Interviewer: The target is a restriction endonuclease from Enterobacterales, possibly just one domain of it: RRHQRYRATAARVLGRLKTLPGDAHRLKYLRKINPYVFEELLLLALTQQGMTVIHNCCYSGDGGLDGQVVINGERWLIQAKRYGRTIRPAHIDAFGELLRREGCRGFFIHTGRTGPVSRARLTLWPDIELVSGQRLLKLLNGTLLTDELTRGERR

The starting minibinder is: MTEIEKLKEIAKKALEQGKAVLATDEDGIAYLFKKDEETGEVKEYEASEFDVDFKDAEFPIGIVNGKEFEFMIADPQ

In silico complex, binder last:
């Protein structure tokens, strides 16, 4: 039941993002939305791009696993965190350890600011692909290409 | 009454029981209310502090300033 309500709300959020005047407004709005709606929003956006999305109604450990996506036959785990501020380095480490245990890569998707400590931590976890800022907004509006998504945040 | 005060009143029983309350409007914007353990005061918290798993519980619909709000209740972890 919670999934159905939040999925409907997520569809409205996607629509509203298109009407906002700029990317700064879009990020500010995303930082205020219900965290469960944000999770559904991401999975909805990936589905609309034609990706195979597996919703995870049971997640393990702290911070949880929000879902999975299959890209070119490869399984990627998804963790989406709605932040109002700088993300926590411990959440990066926890996700990295989960990916190591599962033997797969994953997307860490967030609305906040990454910060220098977490950026440094990401060098220790090569299986994590970070999605935030402009890449997050491009993902949500359908203009982030699949190989851009899997290549990593920096080019 | 302010929007926040109205939301707190709707959720009063659950908040008095020490539960956390998540109120979500139709645009997806969320407010988290919880009693502060140090002061005993019910406070609004930033949504970034959502480390509480909300149960599928009673969902009273409150209308505040023409907007519908959905309420979810959880025991703090």
């Amino acid at each position: 039941r919670r999934h159905q309500r939040y999925r409907a709300t997520a569809a409205r959020v996607l629509g509203r993002l298109k009407t906002l005047p700029g990317d700064a407004h879009r990020l500010k709005y995303l930082r205020k939305i219900n965290p469960y709606v944000f999770e559904e929003l991401l999975l909805l956006a990936l589905t609309q791009q034609g990706m195979t999305v597996i919703h995870n109604c049971c997640y393990s450990g702290d911070g949880g696993l929000d879902g999975q996506v299959v890209i070119n036959g490869e399984r990627w785990l998804i963790q989406a965190k709605r932040y109002g501020r700088t993300i926590r380095p411990a959440h990066i480490d926890a996700f990295g350890e989960l990916l190591r245990r599962e033997g797969c890569r994953g997307f860490f998707i967030h609305t906040g600011r990454t910060g220098p400590v977490s950026r440094a931590r990401l060098t220790l976890w090569p299986d994590i692909e970070l999605v935030s800022g402009q890449r997050l907004l491009k993902l949500l509006n359908g203009t982030l290409l699949t190989d851009e998504l899997t290549r990593g945040e920096r080019r | 009454m302010t929007e926040i005060e109205k939301l707190k009143e709707i959720a009063k029983k659950a908040l008095e029981q020490g539960k956390a309350v998540l109120a979500t409007d139709e645009d997806g914007i969320a407010y988290l209310f919880k009693k502060d353990e140090e002061t005993g005061e019910v406070k609004e918290y930033e949504a970034s502090e959502f480390d509480v798993d909300f149960k599928d519980a009673e969902f009273p619909i409150g209308i505040v300033n023409g907007k519908e709000f959905e309420f979810m209740i959880a025991d703090p972890q």

Designer: Every structure and outcome here comes from computational prediction, with no binding measured.

Interviewer: The first candidate is S48Y. The binder's S48, in a loop, only grazes the target's R82, Y83 and G84. What does tyrosine do?

Designer: It is predicted to be harmless, scoring about level, and the starting sequence remains the working design. The ring rests against R82, apparently to little benefit.

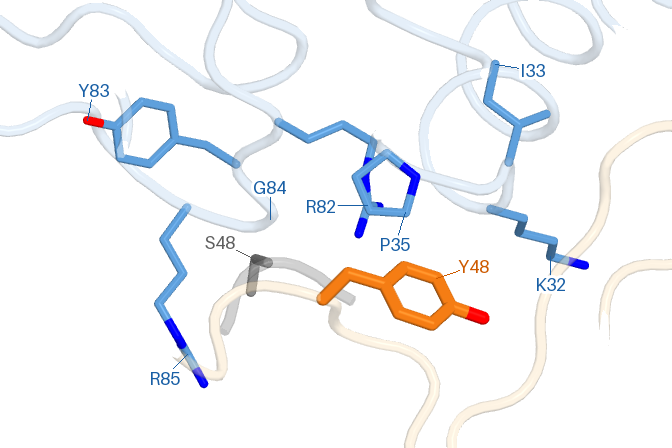
S48Y near target R82, Y83 and G84, with the old side chain gray, the new one orange and target residues blue. These views use one predicted model apiece and draw its polar contacts as dashes; some don't hold up in repeat predictions, and the text doesn't count them.

Interviewer: Next come L22E, F59R and G62A, all in strands. L22 brushes the target's N34, F59 brushes its R5, and G62 has no steady contact.

Designer: Together they are expected to hurt badly. No reliable binding pose emerges, so I can't assign blame.

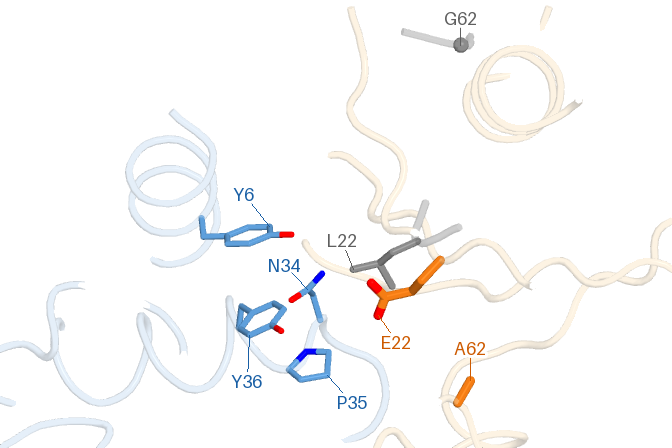
L22E and G62A with target Y6, N34, P35 and Y36.

Interviewer: And L22E alone, replacing that light touch on N34?

Designer: It scores below the working design. The glutamate hydrogen-bonds to N34, but the binder's F54 stops packing against target Y36. That lost aromatic contact may outweigh the new bond.

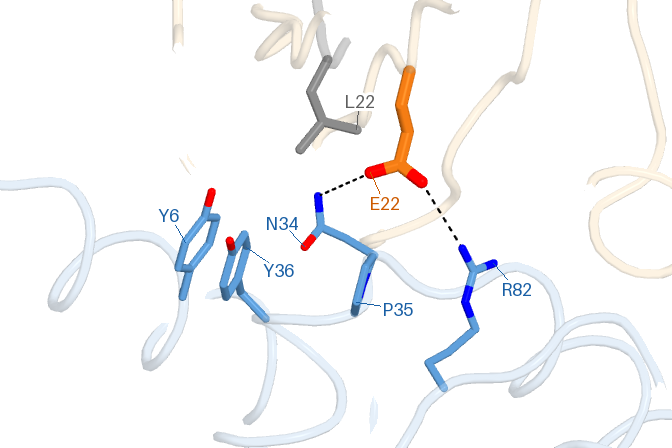
L22E near target N34, P35 and Y36.

Interviewer: What about S48E, at the serine that skims target R82 to G84?

Designer: It is predicted to bind better and becomes the working design. E48 lies against Y83 and hydrogen-bonds to the G84 backbone, while the binder's E46 gains a salt bridge to R82. Glutamate probably suits this arginine-rich loop in both charge and reach.

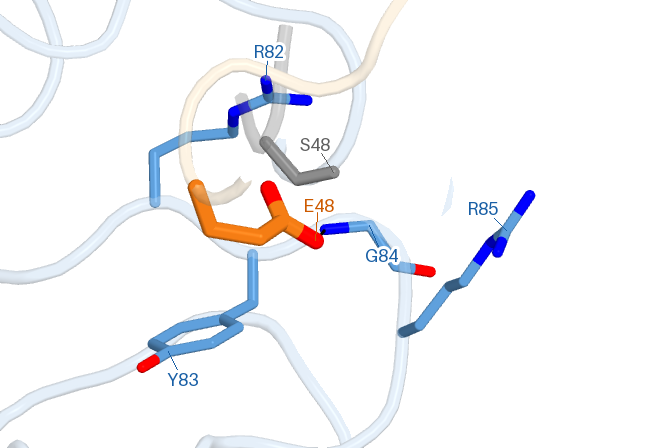
S48E beside target R82, Y83, G84 and R85.

Interviewer: Now F54K, E70Y and M72S. F54, in a loop, holds target Y36 by packing and a backbone hydrogen bond. On a strand, E70 forms a salt bridge with target R5, and M72 sits against Y6 and Y36.

Designer: The predicted effect is negative. K54 still lies against Y36 and pairs with target E39, Y70 hydrogen-bonds to T9, and S72 to Y6. But the salt bridges to target R2, R5 and R82 disappear, and the new bonds seem not to compensate.

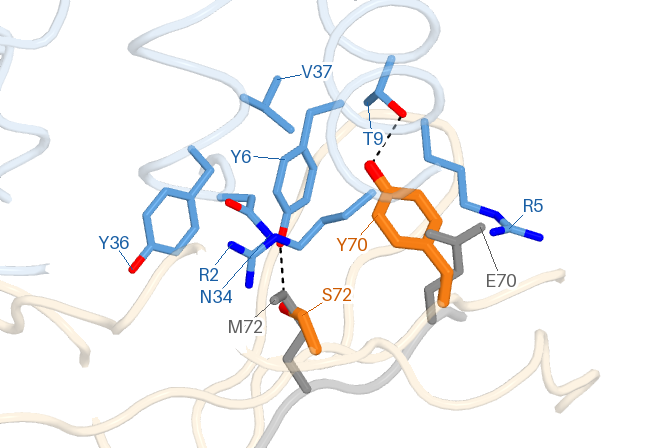
E70Y and M72S with target R5, Y6, T9 and Y36.

Interviewer: Then G28Q, E48Q and F71E. G28 pairs backbone to backbone with target N34, E48 holds Y83 and G84, and F71 hardly reaches R5.

Designer: This candidate scores far below the working design, with no dependable pose. A side chain at 28 might crowd the strand pairing, and glutamine removes the charge at 48, but neither effect is isolated.

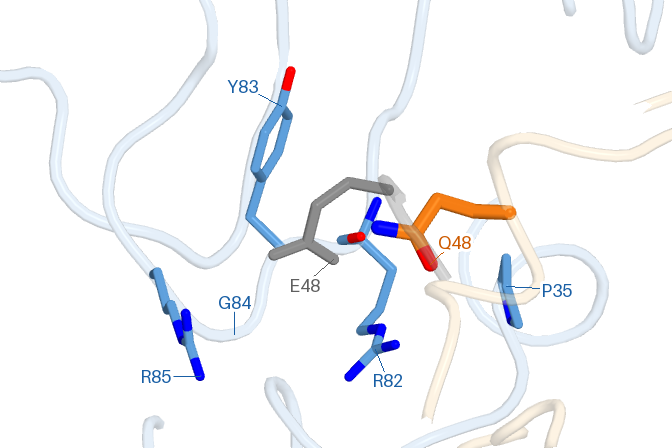
E48Q overlaid on the earlier design's pose, near target R82 to R85.

Interviewer: How about K55S? That loop lysine has no lasting contact with the target.

Designer: It is expected to hurt. Serine makes no contact either. The binder's F59 settles against target R5, but its D53 and D56 lose their salt bridges to R2 and R5, perhaps because the loop rearranges.

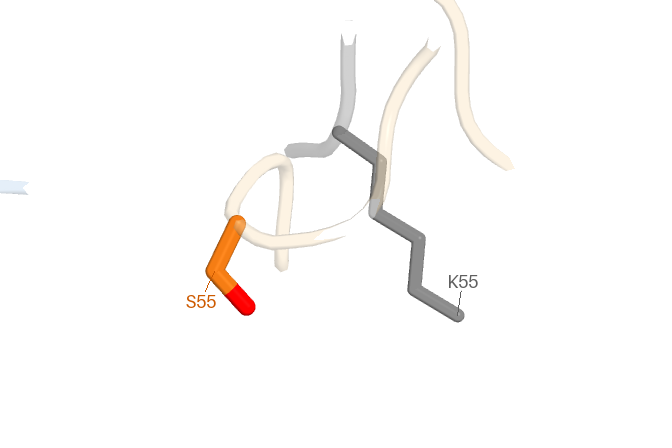
K55S, with the old binder overlaid on the new pose and no target residue close enough to draw.

Interviewer: Take A30E, D53L and F54L. A30 pairs with the target's K32 backbone and nestles against N34, D53 bridges to R2, and F54 holds Y36.

Designer: The set is predicted to be very harmful, and no convincing complex forms. It alters three points of attachment at once, so any could be responsible.

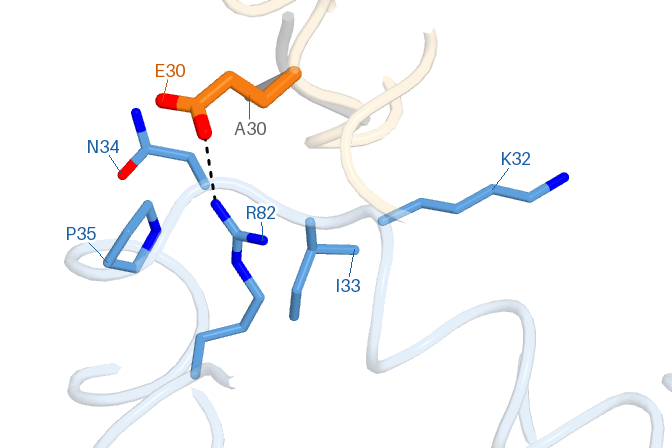
A30E with target K32, I33, N34 and P35.

Interviewer: Y45F removes a hydroxyl from a strand residue with no regular target contact. Does that matter?

Designer: It is predicted to bind worse. F45 doesn't engage the target either, and the binder's D53 loses its bridge to R2. The contacts don't explain that link.

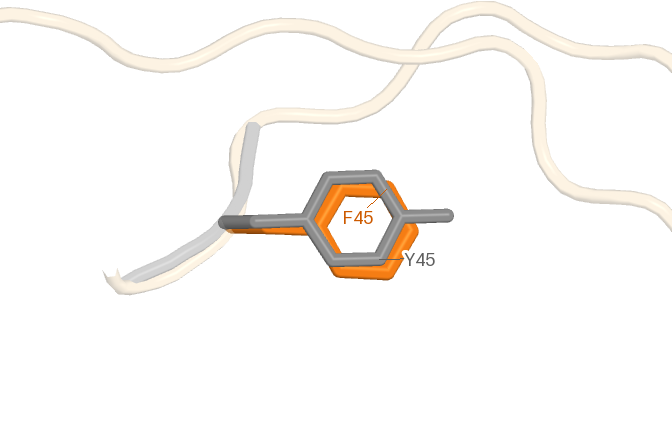
Y45F, with no target residue close enough to draw.

Interviewer: Next are A47W, F59I and P60K. A47, in a loop, rests on target P35, while the binder's F59 and P60 make no consistent contact.

Designer: The predicted effect is positive, and all three join the working design. W47 spreads across target P35, Y36, D62 and G63 and hydrogen-bonds to the D62 backbone. The binder's E46, E48 and E49 now engage R85, although D53 and D56 lose their salt bridges. I59 only skims R2 and R5, and K60 stays clear. The broad ring plausibly fills space that alanine leaves empty, but the credit belongs to the set.

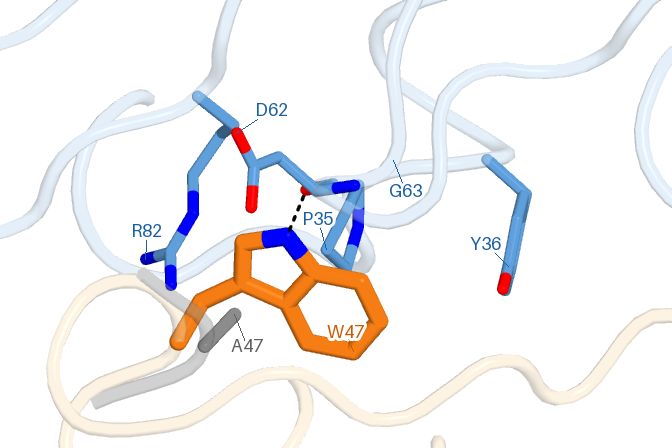
A47W among target P35, Y36, D62 and G63.

Interviewer: What of E49L, F54E and E70K? E49 bridges to target R85, F54 contacts R2 and Y36, and E70 bridges to R5 and bonds to Y6.

Designer: They are expected to hurt a great deal. The pose shifts, L49 lets go, K70 hardly meets R5, and E54 moves to target R1, R2 and R5. W47 also leaves Y36. Removing two arginine partners and an aromatic contact together is the likely cost.

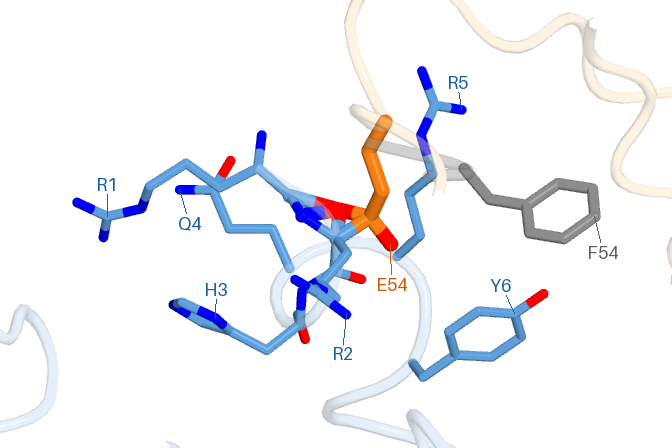
F54E near target R1, R2 and R5, with the old binder overlaid on the new pose.

Interviewer: Now L22N with K55S. At this point L22 leans on target Y36, and K55 makes a backbone hydrogen bond to R2.

Designer: The pair scores above the working design and is carried forward. N22 only brushes N34. S55 bonds through its backbone to R2 and Y36 and tucks against target Y59 and S60. The binder's E48 gains a bridge to R82 and I59 meets R2, though W47 and F54 each lose a hydrogen bond. A small residue may let this loop sit closer. Since K55S alone scores lower in the earlier design, any benefit seems to depend on the other swaps.

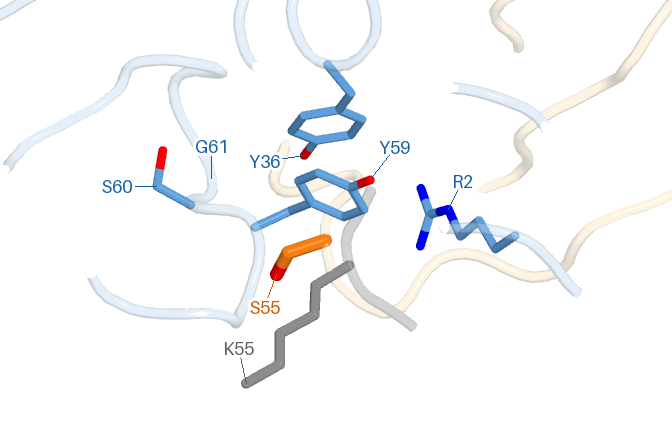
K55S with target R2, Y36, Y59 and S60.

Interviewer: Consider A30D, W47I and E48Y. A30 meets target K32 and N34, W47 covers P35, Y36 and G63, and E48 contacts R82 through R85 as well as R88.

Designer: That candidate is predicted to bind far worse, without a trustworthy pose. Tyrosine at 48 is harmless in place of serine, but here it displaces a well-connected glutamate while two other anchors change.

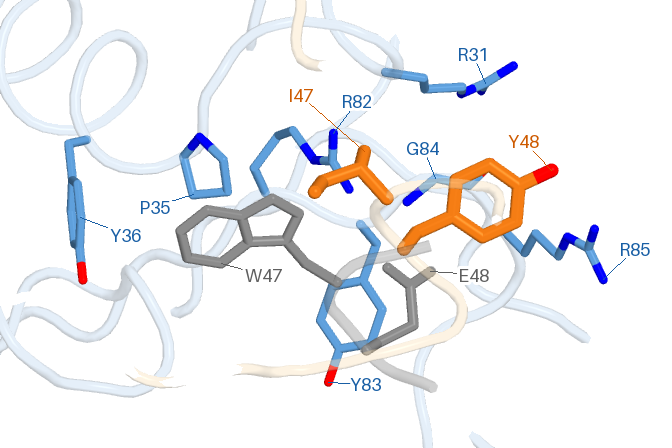
E48Y and W47I overlaid on the earlier design's pose, near target P35, Y36 and R82 to R85.

Interviewer: And A30I with W47S, at the alanine beside target N34 and the tryptophan over P35?

Designer: The predicted effect is strongly negative. I30 keeps the alanine's contacts, whereas S47 trades the ring's packing for a backbone bond to R82. The binder's E46 also loses its bridge to R82, and E48 its bond to R88. I suspect the missing ring, though isoleucine may contribute.

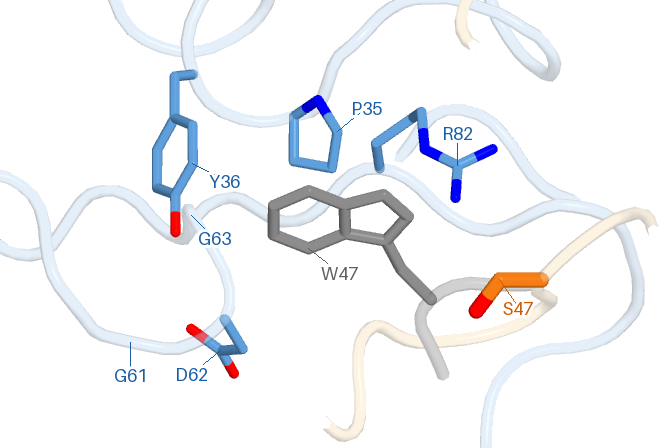
W47S near target P35, Y36, G63 and R82.

Interviewer: Then E26L, I29M and E46R. E26 bonds through its backbone to target R12, I29 lies against Y29, and E46 pairs with R82.

Designer: They are predicted to be harmful. L26 and M29 keep those contacts and add packing on R12 and K32 respectively. But R46 disengages, W47 loses Y36, and E48 loses its bridge to R82 and its packing on Y83. A positive charge facing the target's arginines probably unsettles this loop.

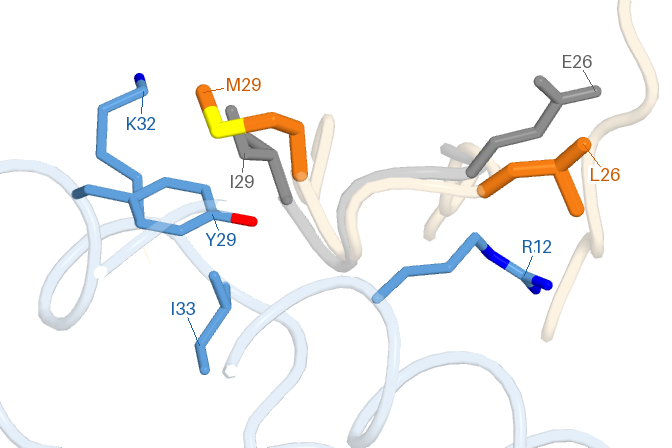
I29M and E26L with target R12, Y29 and K32.

Interviewer: What about A57G and E68D? A57, in a loop, just reaches target R2, and E68, on a strand, has no stable contact.

Designer: The candidate scores well below the working design. Neither new residue holds the target. F54 regains its bond to Y36, but W47 and S55 lose that tyrosine, and S55 also leaves target Y59. Glycine may loosen the loop, though the contacts hardly explain so large a drop.

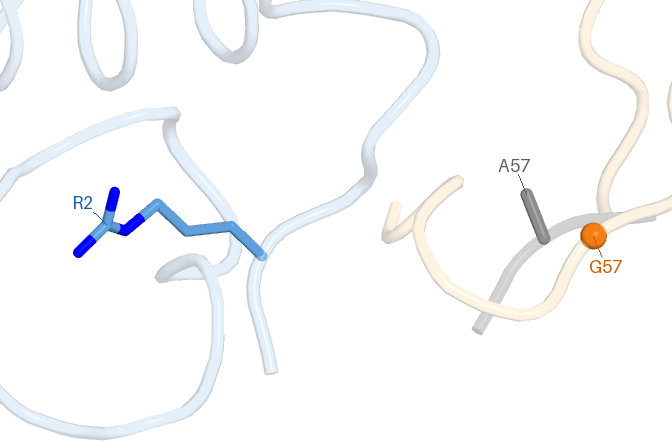
A57G near target R2.

Interviewer: Next, E46V, E49Q and E68D. E46 bridges to target R82, E49 grazes R85, and E68 stays off the interface.

Designer: These are expected to hurt severely. None of the new residues makes steady contact, W47 slips off Y36, and E48 loses R88. Removing two acids near the target's basic loop is a plausible cause, but E68D appears in the previous large drop too.

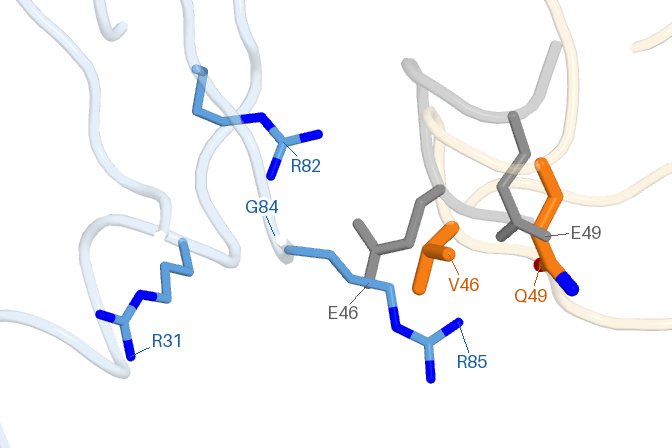
E46V and E49Q near target R82, G84 and R85.

Interviewer: And E48D with E68P? E48 reaches along the target loop from R82 to R88, while E68 has no partner there.

Designer: This is predicted to bind worse. D48 holds only R85, and P68 makes no contact. W47 gains R82 and F54 bonds to Y36, but W47 loses Y36 and D53 leaves target G61. Aspartate may be too short despite its charge, and proline could also disturb its strand.

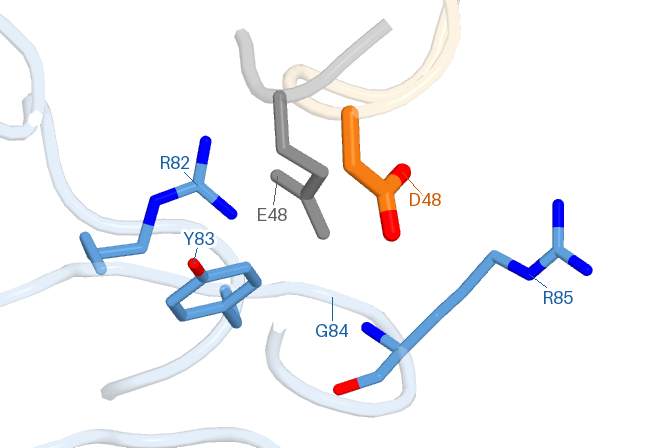
E48D beside target R82, Y83, G84 and R85.

Interviewer: Which design comes out best overall?

Designer: The one carrying L22N, A47W, S48E, K55S, F59I and P60K. It is predicted to bind far better than the start, with a confidently modelled interface.

Its sequence is: MTEIEKLKEIAKKALEQGKAVNATDEDGIAYLFKKDEETGEVKEYEWEEFDVDFSDAEIKIGIVNGKEFEFMIADPQ

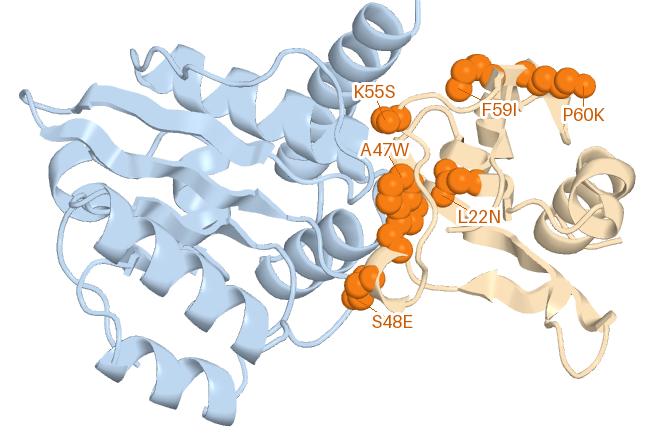
The final complex, with the target pale blue, the binder pale orange and side chains that differ from the start as orange spheres.

Interviewer: So what does this target want from a binder?

Designer: The predictions favor a strand that pairs with the target's K32 and N34 backbone through small residues, G28 and A30. Beside it, the binder's T24 bonds to N34 and I29 lies against Y29. Around target P35 and Y36, they favor large hydrophobic side chains: W47, F54 and M72. They also favor glutamates facing arginines, with E46 and E48 at R82 and E70 at R5. Position 48 has the clearest support, since S48E helps on its own. Serine at 55 fits against target Y59 and S60, but is favored only alongside the other retained swaps.

The predictions argue against removing or reversing those negative charges, shortening E48, shrinking W47 or enlarging 28 and 30, though that evidence comes from combined swaps. Glutamate at 22 is disfavored even alone, and so is phenylalanine at 45, which shows that a residue can matter without touching the target.